A loop tryptophan with a lysine right beside it is the landmark of this site on glutathione peroxidase from a Gammaproteobacteria bacterium. The sequence shown may be one domain of the protein.

Target: MEPNIYSINFQDSKEAEKNLEEYKGKYILIVNVASKCGLTPQYKGLKQIQDSYEKDLQVIGFPCNQFMGQEPGTDEEIQTFCKTKYDVNFPVMKKIEVNGSNTHPLYEYLKSEKTGILTEAIKWNFTKFLVDRDGNVIKRYSPQTEPSEIEEELKDIIE

Starting minibinder, 72 residues: MYDRLYELLMKMASGNYTEEREAEYIELYKQIKDPELKQEIIELHEMYEFYLKDKPKAYKIIARIKEKLEQQ

Folding the sequences together gives this model.
């Protein structure tokens, strides 16, 4: 039996069980996020991507506190921050780990499908993975890749 | 070797700097024969300099180590 990304369960901010099945047929942009990072303003560009591709793509954020402790808040505080500071219009899930022995199974899968510089490890906040309509992980973007650069690529991929 | 290089870099970048870790890191870097891999490590330092620009102590450590690597 082949593993696939849609069967991997995770929790929303209220600990309800979810998976990516509801997004099957759309591209999915998966991003590990943080509220206290110099890259946190990338939420603006991620919102723009979601607005631009409402029908064809779903952005999903996974909060992570593993990079300099830059996401220390509760899941409720994170939701409030995303809404009030950046008017985020895409799902932001329960905080997870993306590296180490407690790496969430979704990130184990993503990292194995697309490695980064030198190693598969997530290098910092706002690493992005692009999943196609069939659940294939087709691209990994480094933290410094701005959402506007990704949006330019999406024109060729989606349009 | 590359997992160890990354582990050492992350420890030094995240507040767990020691002179012993720096020395091991530089020694492992010196053992790399492939110039493309050496360049990737320099690029990784540039990425961490960018990520840590608002963390002066960590930034200074990562930048100083990059300068030492560039002298190799």
């Amino acid at each position: 039996m082949e593993p696939n990304i849609y069967s991997i369960n995770f929790q929303d901010s209220k600990e309800a069980e979810k998976n990516l099945e509801e997004y099957k047929g759309k591209y999915i942009l998966i991003v590990n996020v943080a509220s206290k990072c110099g890259l946190t303003p990338q939420y603006k560009g991620l919102k723009q991507i979601q607005d631009s591709y409402e029908k064809d793509l779903q952005v999903i954020g996974f909060p992570c506190n593993q990079f300099m402790g830059q996401e220390p808040g509760t899941d409720e505080e994170i939701q409030t921050f995303c809404k009030t500071k950046y008017d985020v219009n895409f799902p932001v899930m329960k905080k997870i780990e993306v590296n180490g022995s407690n790496t969430h199974p979704l990130y184990e899968y993503l990292k194995s499908e697309k490695t980064g510089i030198l190693t598969e490890a997530i290098k910092w906040n706002f690493t992005k993975f692009l999943v196609d309509r069939d659940g294939n992980v087709i691209k990994r973007y480094s933290p410094q890749t701005e959402p506007s650069e990704i949006e330019e690529e999406l024109k060729d991929i989606i349009e | 070797m590359y997992d160890r290089l990354y582990e050492l870099l992350m420890k030094m970048a995240s507040g767990n700097y020691t002179e012993e870790r720096e020395a091991e890191y530089i020694e492992l870097y010196k053992q790399i024969k492939d110039p493309e891999l050496k360049q990737e490590i320099i690029e990784l330092h540039e990425m961490y300099e960018f990520y840590l620009k608002d963390k002066p102590k960590a930034y200074k450590i990562i930048a100083r180590i990059k300068e030492k690597l560039e002298q190799q």

That tryptophan is the target's Trp124, and the lysine is Lys123. The starting binder meets them and the surrounding loops mainly through its first and third helices. All structures and outcomes here come from prediction, and none has been measured. Each design makes one substitution in the baseline, meaning the best design so far.

## Design 1: Y6D

Problem: The binder's Tyr6, in helix 1, rests against target Ala121 and Lys123 and hydrogen-bonds to the backbone of Ile122. What happens when aspartate replaces it?

Solution: The modelled interface improves, and Y6D enters the baseline. Asp6 forms a salt bridge with target Lys123 and a hydrogen bond with Thr119. The binder's Met10 also reaches that lysine, while its Tyr51 shifts from target Leu39 toward Gln144. Pairing the lysine's positive charge probably outweighs the loss of the ring.

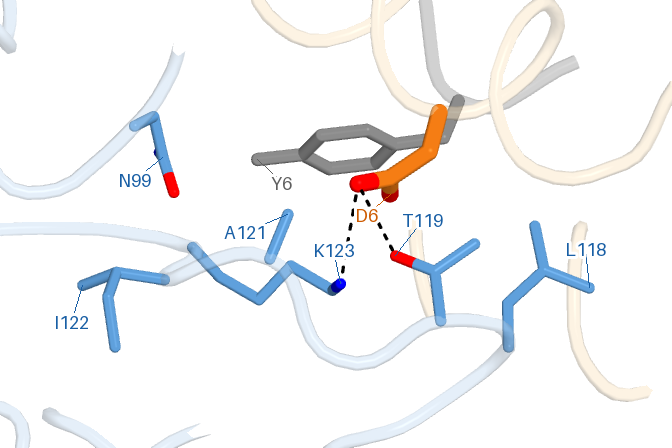
Y6D, with the old side chain gray, the new one orange, and target residues including Thr119 and Lys123 blue. Throughout, dashed lines are the polar contacts of just the one model drawn; some don't hold up in repeat predictions, and the text doesn't count them.

## Design 2: E43M

Problem: Binder Glu43, in helix 3, only grazes target Ile117. How does a nonpolar methionine fare here?

Solution: The modelled interface deteriorates sharply. No reliable placement of the binder emerges, so there are no new contacts to explain why. Glu43 stays.

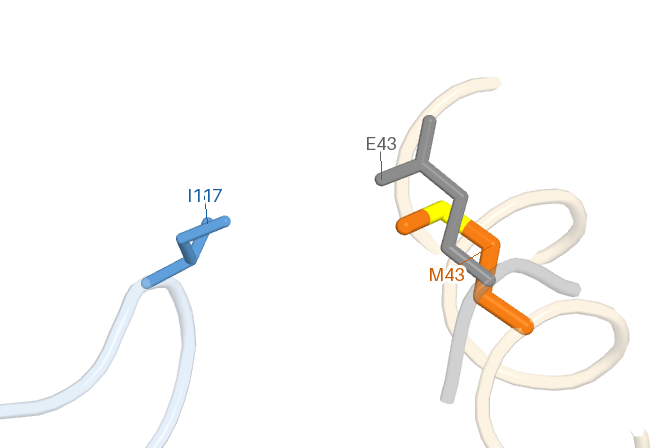
E43M beside target Ile117.

## Design 3: Y48W

Problem: In helix 3, binder Tyr48 lies against target Trp124 and hydrogen-bonds to the backbone of Lys123. What does tryptophan do in its place?

Solution: A large deterioration of the modelled interface follows. Trp48 still meets target Trp124 but lacks the hydrogen bond. The binder's Asp6 and Met10 also lose packing against target Lys123, and Met10 leaves target Phe67, suggesting that the larger ring disturbs how helix 1 sits.

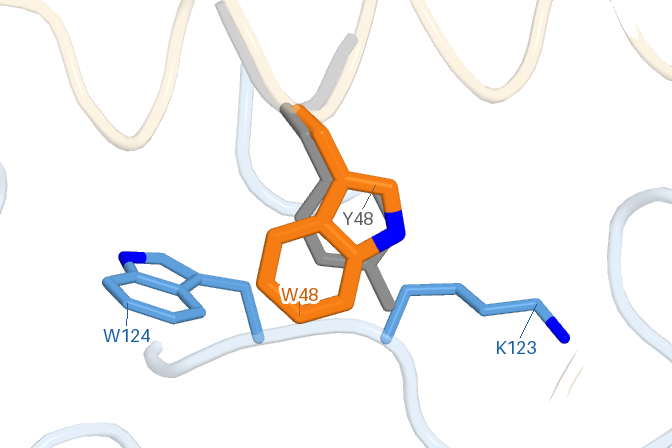
Y48W with target Lys123 and Trp124.

## Design 4: D54G

Problem: Asp54, in a binder loop, makes marginal contact with target Gly38. What follows from removing its side chain?

Solution: The modelled interface deteriorates severely, and the prediction finds no dependable binding arrangement. Glycine may make the loop after helix 3 too flexible, though the contacts cannot confirm this.

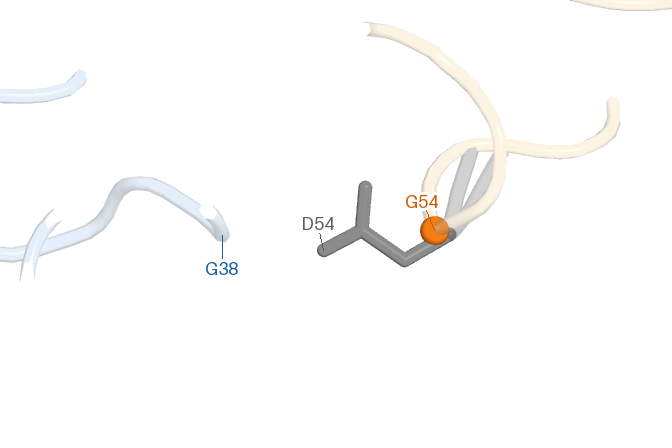
D54G, overlaid on the earlier design's pose, near target Gly38.

## Design 5: L52A

Problem: Binder Leu52, in helix 3, sits against target Met68 and Trp124. How does the smaller alanine compare?

Solution: Alanine makes the modelled interface deteriorate greatly, leaving the binder's position uncertain. A methyl group is probably too short to cover these two hydrophobic side chains.

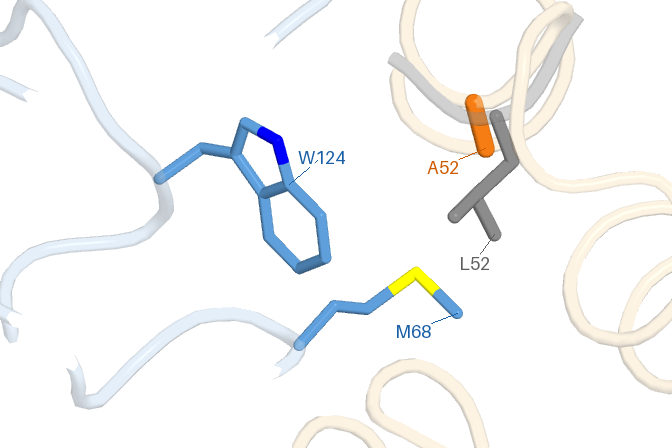
L52A, superimposed on the earlier design's pose, with target Met68 and Trp124.

## Design 6: A58S

Problem: Ala58, in the binder's fourth helix, just brushes target Met68. What comes of adding a hydroxyl group?

Solution: The modelled interface improves, so A58S joins Y6D in the baseline. Ser58 touches target Met68 as lightly as alanine does, and the contacts do not explain the gain.

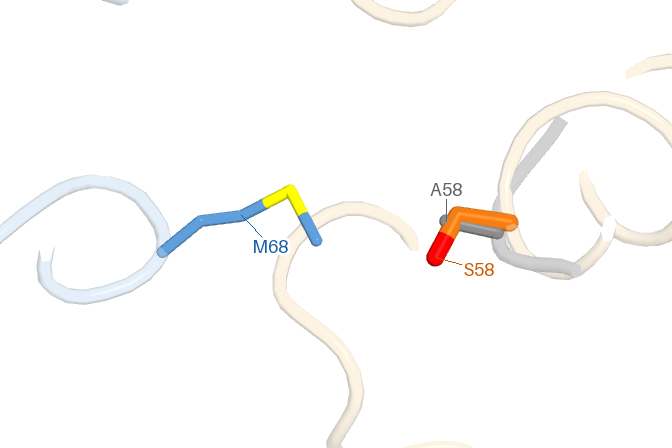
A58S near target Met68.

## Design 7: Y51V

Problem: Binder Tyr51, in helix 3, contacts target Trp124, Pro143 and Gln144, and hydrogen-bonds to that glutamine. What is the effect of a compact valine?

Solution: With valine the modelled interface improves, and Y51V is carried forward too. Val51 nestles against target Leu39 and Trp124. The binder's Met47 trades target Ile117 for Lys123 and Pro143, and binder Glu40 gains a hydrogen bond to the backbone of target Leu118. The smaller side chain may let helix 3 settle more favorably along its length.

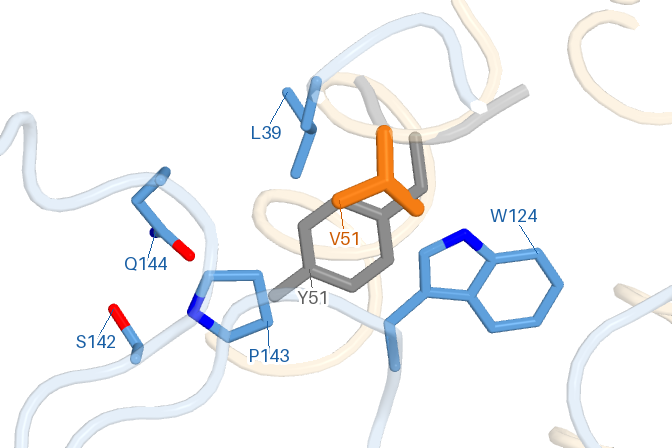
Y51V among target Leu39, Trp124, Pro143 and Gln144.

## Design 8: D6Y

Problem: Binder Asp6 pairs with target Lys123 and hydrogen-bonds to Thr119. With Ser58 and Val51 now in the binder, what does restoring tyrosine do?

Solution: The modelled interface deteriorates steeply. Tyr6 recovers its original contacts, including the bond to the backbone of target Ile122, but the salt bridge and the Thr119 bond vanish. Binder Glu40 loses its backbone bond, and binder Leu44 leaves target Ile117. Aspartate's polar links appear to help position both helices.

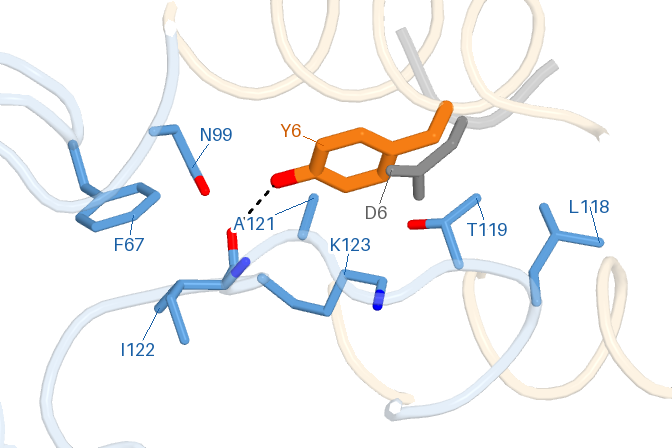
D6Y with target Thr119, Ala121, Ile122 and Lys123.

## Design 9: D3W

Problem: Binder Asp3, early in helix 1, scarcely reaches target Thr119. What does a broad tryptophan ring change?

Solution: The modelled interface holds about level, and the baseline keeps Asp3. Trp3 spreads over target Thr119, Glu120 and Ala121, so more contact need not mean a better prediction. This small, partly polar patch may offer a ring little reward.

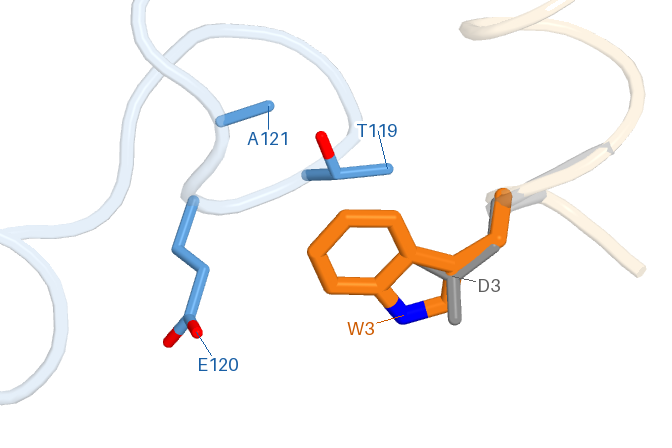
D3W beside target Thr119, Glu120 and Ala121.

## Design 10: Y2F

Problem: Binder Tyr2, in helix 1, leans on target Leu118. What happens without its hydroxyl?

Solution: The modelled interface is essentially unchanged, and Tyr2 remains. Phe2 meets the same leucine, which suggests that the ring supplies the contact and the hydroxyl adds little.

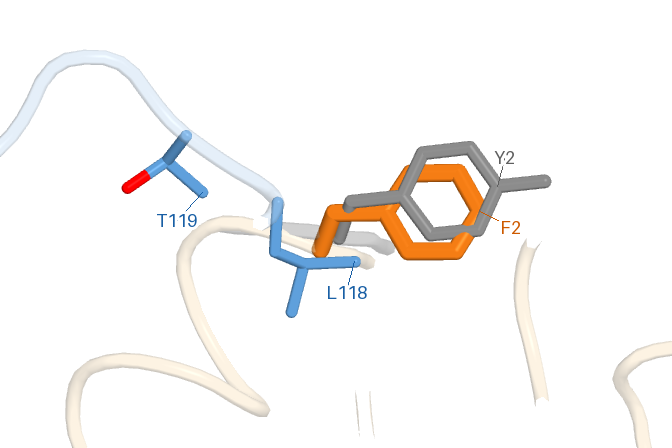
Y2F with target Leu118 and Thr119.

## Design 11: D6F

Problem: Binder Asp6 engages target Thr119 and Lys123 through its carboxylate. How does phenylalanine, a ring with no polar group, compare?

Solution: The modelled interface deteriorates. Phe6 lies against target Ala121 and Lys123 but can form neither the salt bridge nor the Thr119 hydrogen bond. Both aromatic residues tried here trail aspartate, consistent with a preference for those polar interactions.

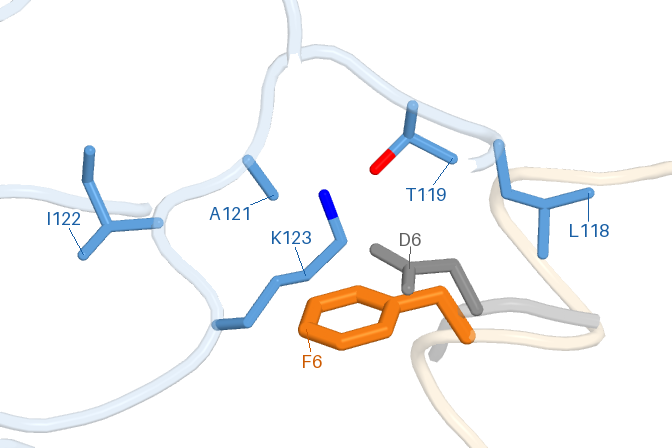
D6F near target Thr119, Ala121 and Lys123.

## Design 12: L5Y

Problem: Binder Leu5, in helix 1, has only a glancing contact with target Leu118. What results from putting tyrosine there?

Solution: This substitution makes the modelled interface deteriorate. Tyr5 adds no real contact with the leucine, and binder Met10 loses target Phe67. The ring may nudge helix 1 out of place while offering nothing in return.

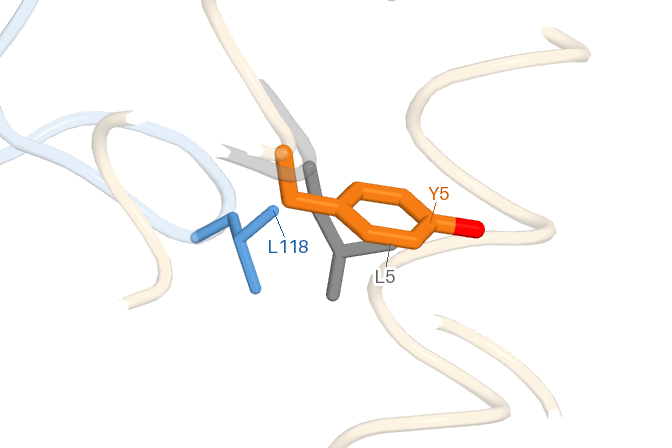
L5Y next to target Leu118.

## Design 13: L44F

Problem: Binder Leu44, in helix 3, fits against target Ile117 and Lys123. How does the site respond to an aromatic hydrophobe?

Solution: The modelled interface deteriorates by a wide margin. Phe44 keeps target Lys123 but meets Leu118 instead of Ile117. The binder's Glu40 loses its backbone hydrogen bond, and its Met10 parts from target Phe67. The rigid ring is probably the wrong shape for the space leucine fills.

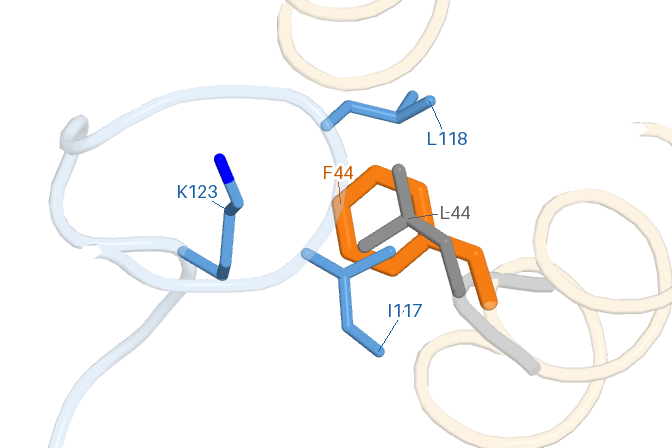
L44F with target Ile117, Leu118 and Lys123.

## Design 14: S14W

Problem: Binder Ser14, in helix 1, lies at the fringe of target Met68 and Trp124. What happens when it becomes tryptophan?

Solution: The result is a deterioration of the modelled interface. Trp14 does reach target Phe67, Met68 and Trp124. However, binder Met10 loses Phe67, and both it and binder Asp6 lose packing against target Lys123. The new contacts seem to displace more useful ones.

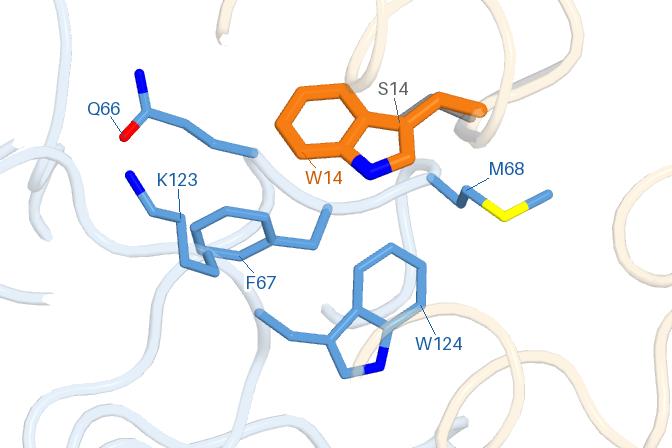
S14W among target Phe67, Met68, Lys123 and Trp124.

## Design 15: I41K

Problem: Binder Ile41, in helix 3, presses against target Leu118. What does a positively charged lysine do here?

Solution: The modelled interface deteriorates heavily. Lys41 leaves the leucine and only skims target Thr119. The binder's Leu37 and Glu40 move against target Leu118, but apparently cannot replace the hydrophobic fit of isoleucine.

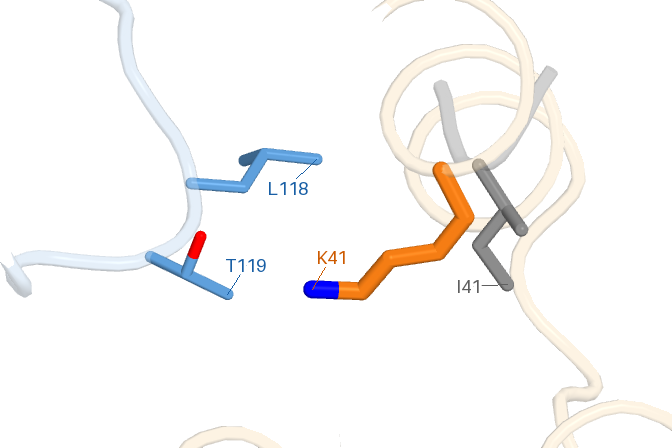
I41K near target Leu118 and Thr119.

## Design 16: Y2W

Problem: The ring of binder Tyr2 rests on target Leu118. How does tryptophan's double ring compare?

Solution: The modelled interface deteriorates, although Trp2 still contacts that leucine. The contacts reveal no cause. Since phenylalanine is tolerated, the extra bulk is a plausible one.

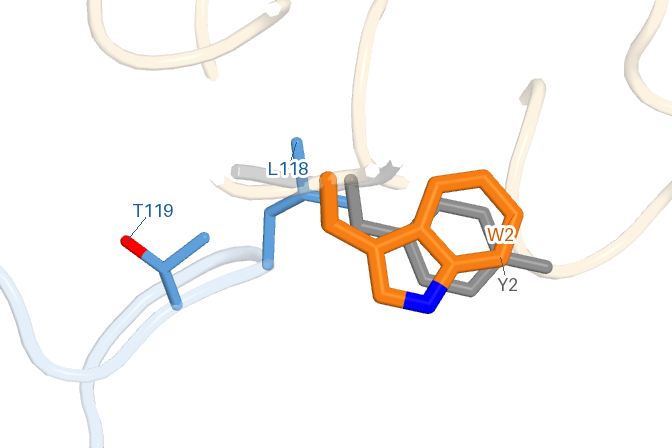
Y2W beside target Leu118 and Thr119.

## What this target wants

The best design overall is design 7, carrying Y6D+Y51V+A58S. Its modelled interface is greatly improved over the start and is predicted with confidence.

Final sequence: MYDRLDELLMKMASGNYTEEREAEYIELYKQIKDPELKQEIIELHEMYEFVLKDKPKSYKIIARIKEKLEQQ

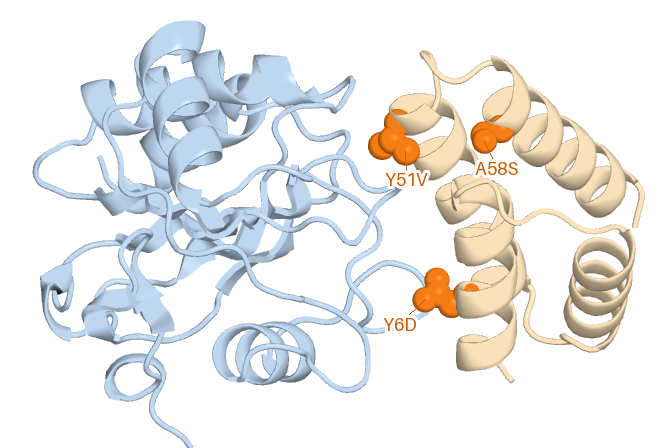
The whole final complex, with the target pale blue, the binder pale orange and the side chains of Y6D+Y51V+A58S as orange spheres.

In binder helix 1, the predictions favor aspartate at position 6, paired with target Lys123 and Thr119. A single aromatic ring at position 2 covers target Leu118, and binder Met10 spans target Phe67 and Lys123, though that methionine is never substituted itself.

In binder helix 3, they favor aliphatic side chains of moderate size: Ile41 against target Leu118, Leu44 against target Ile117 and Lys123, and Val51 and Leu52 against target Trp124. Tyrosine suits position 48 better than tryptophan, even though its early backbone hydrogen bond is absent from the final model. The binder's Glu40, Met47, Phe50 and Lys55 complete the interface, with their alternatives untested. Its Glu43, Asp54 and Ser58 are each preferred to the one alternative seen, for reasons the contacts leave open.

The predictions disfavor aromatic rings at binder positions 5, 6 and 44, tryptophan at 2, 14 and 48, lysine at 41, and trimming Leu52 to alanine or Asp54 to glycine. In these models, a well-placed negative charge and snug hydrophobic packing serve this target better than added bulk.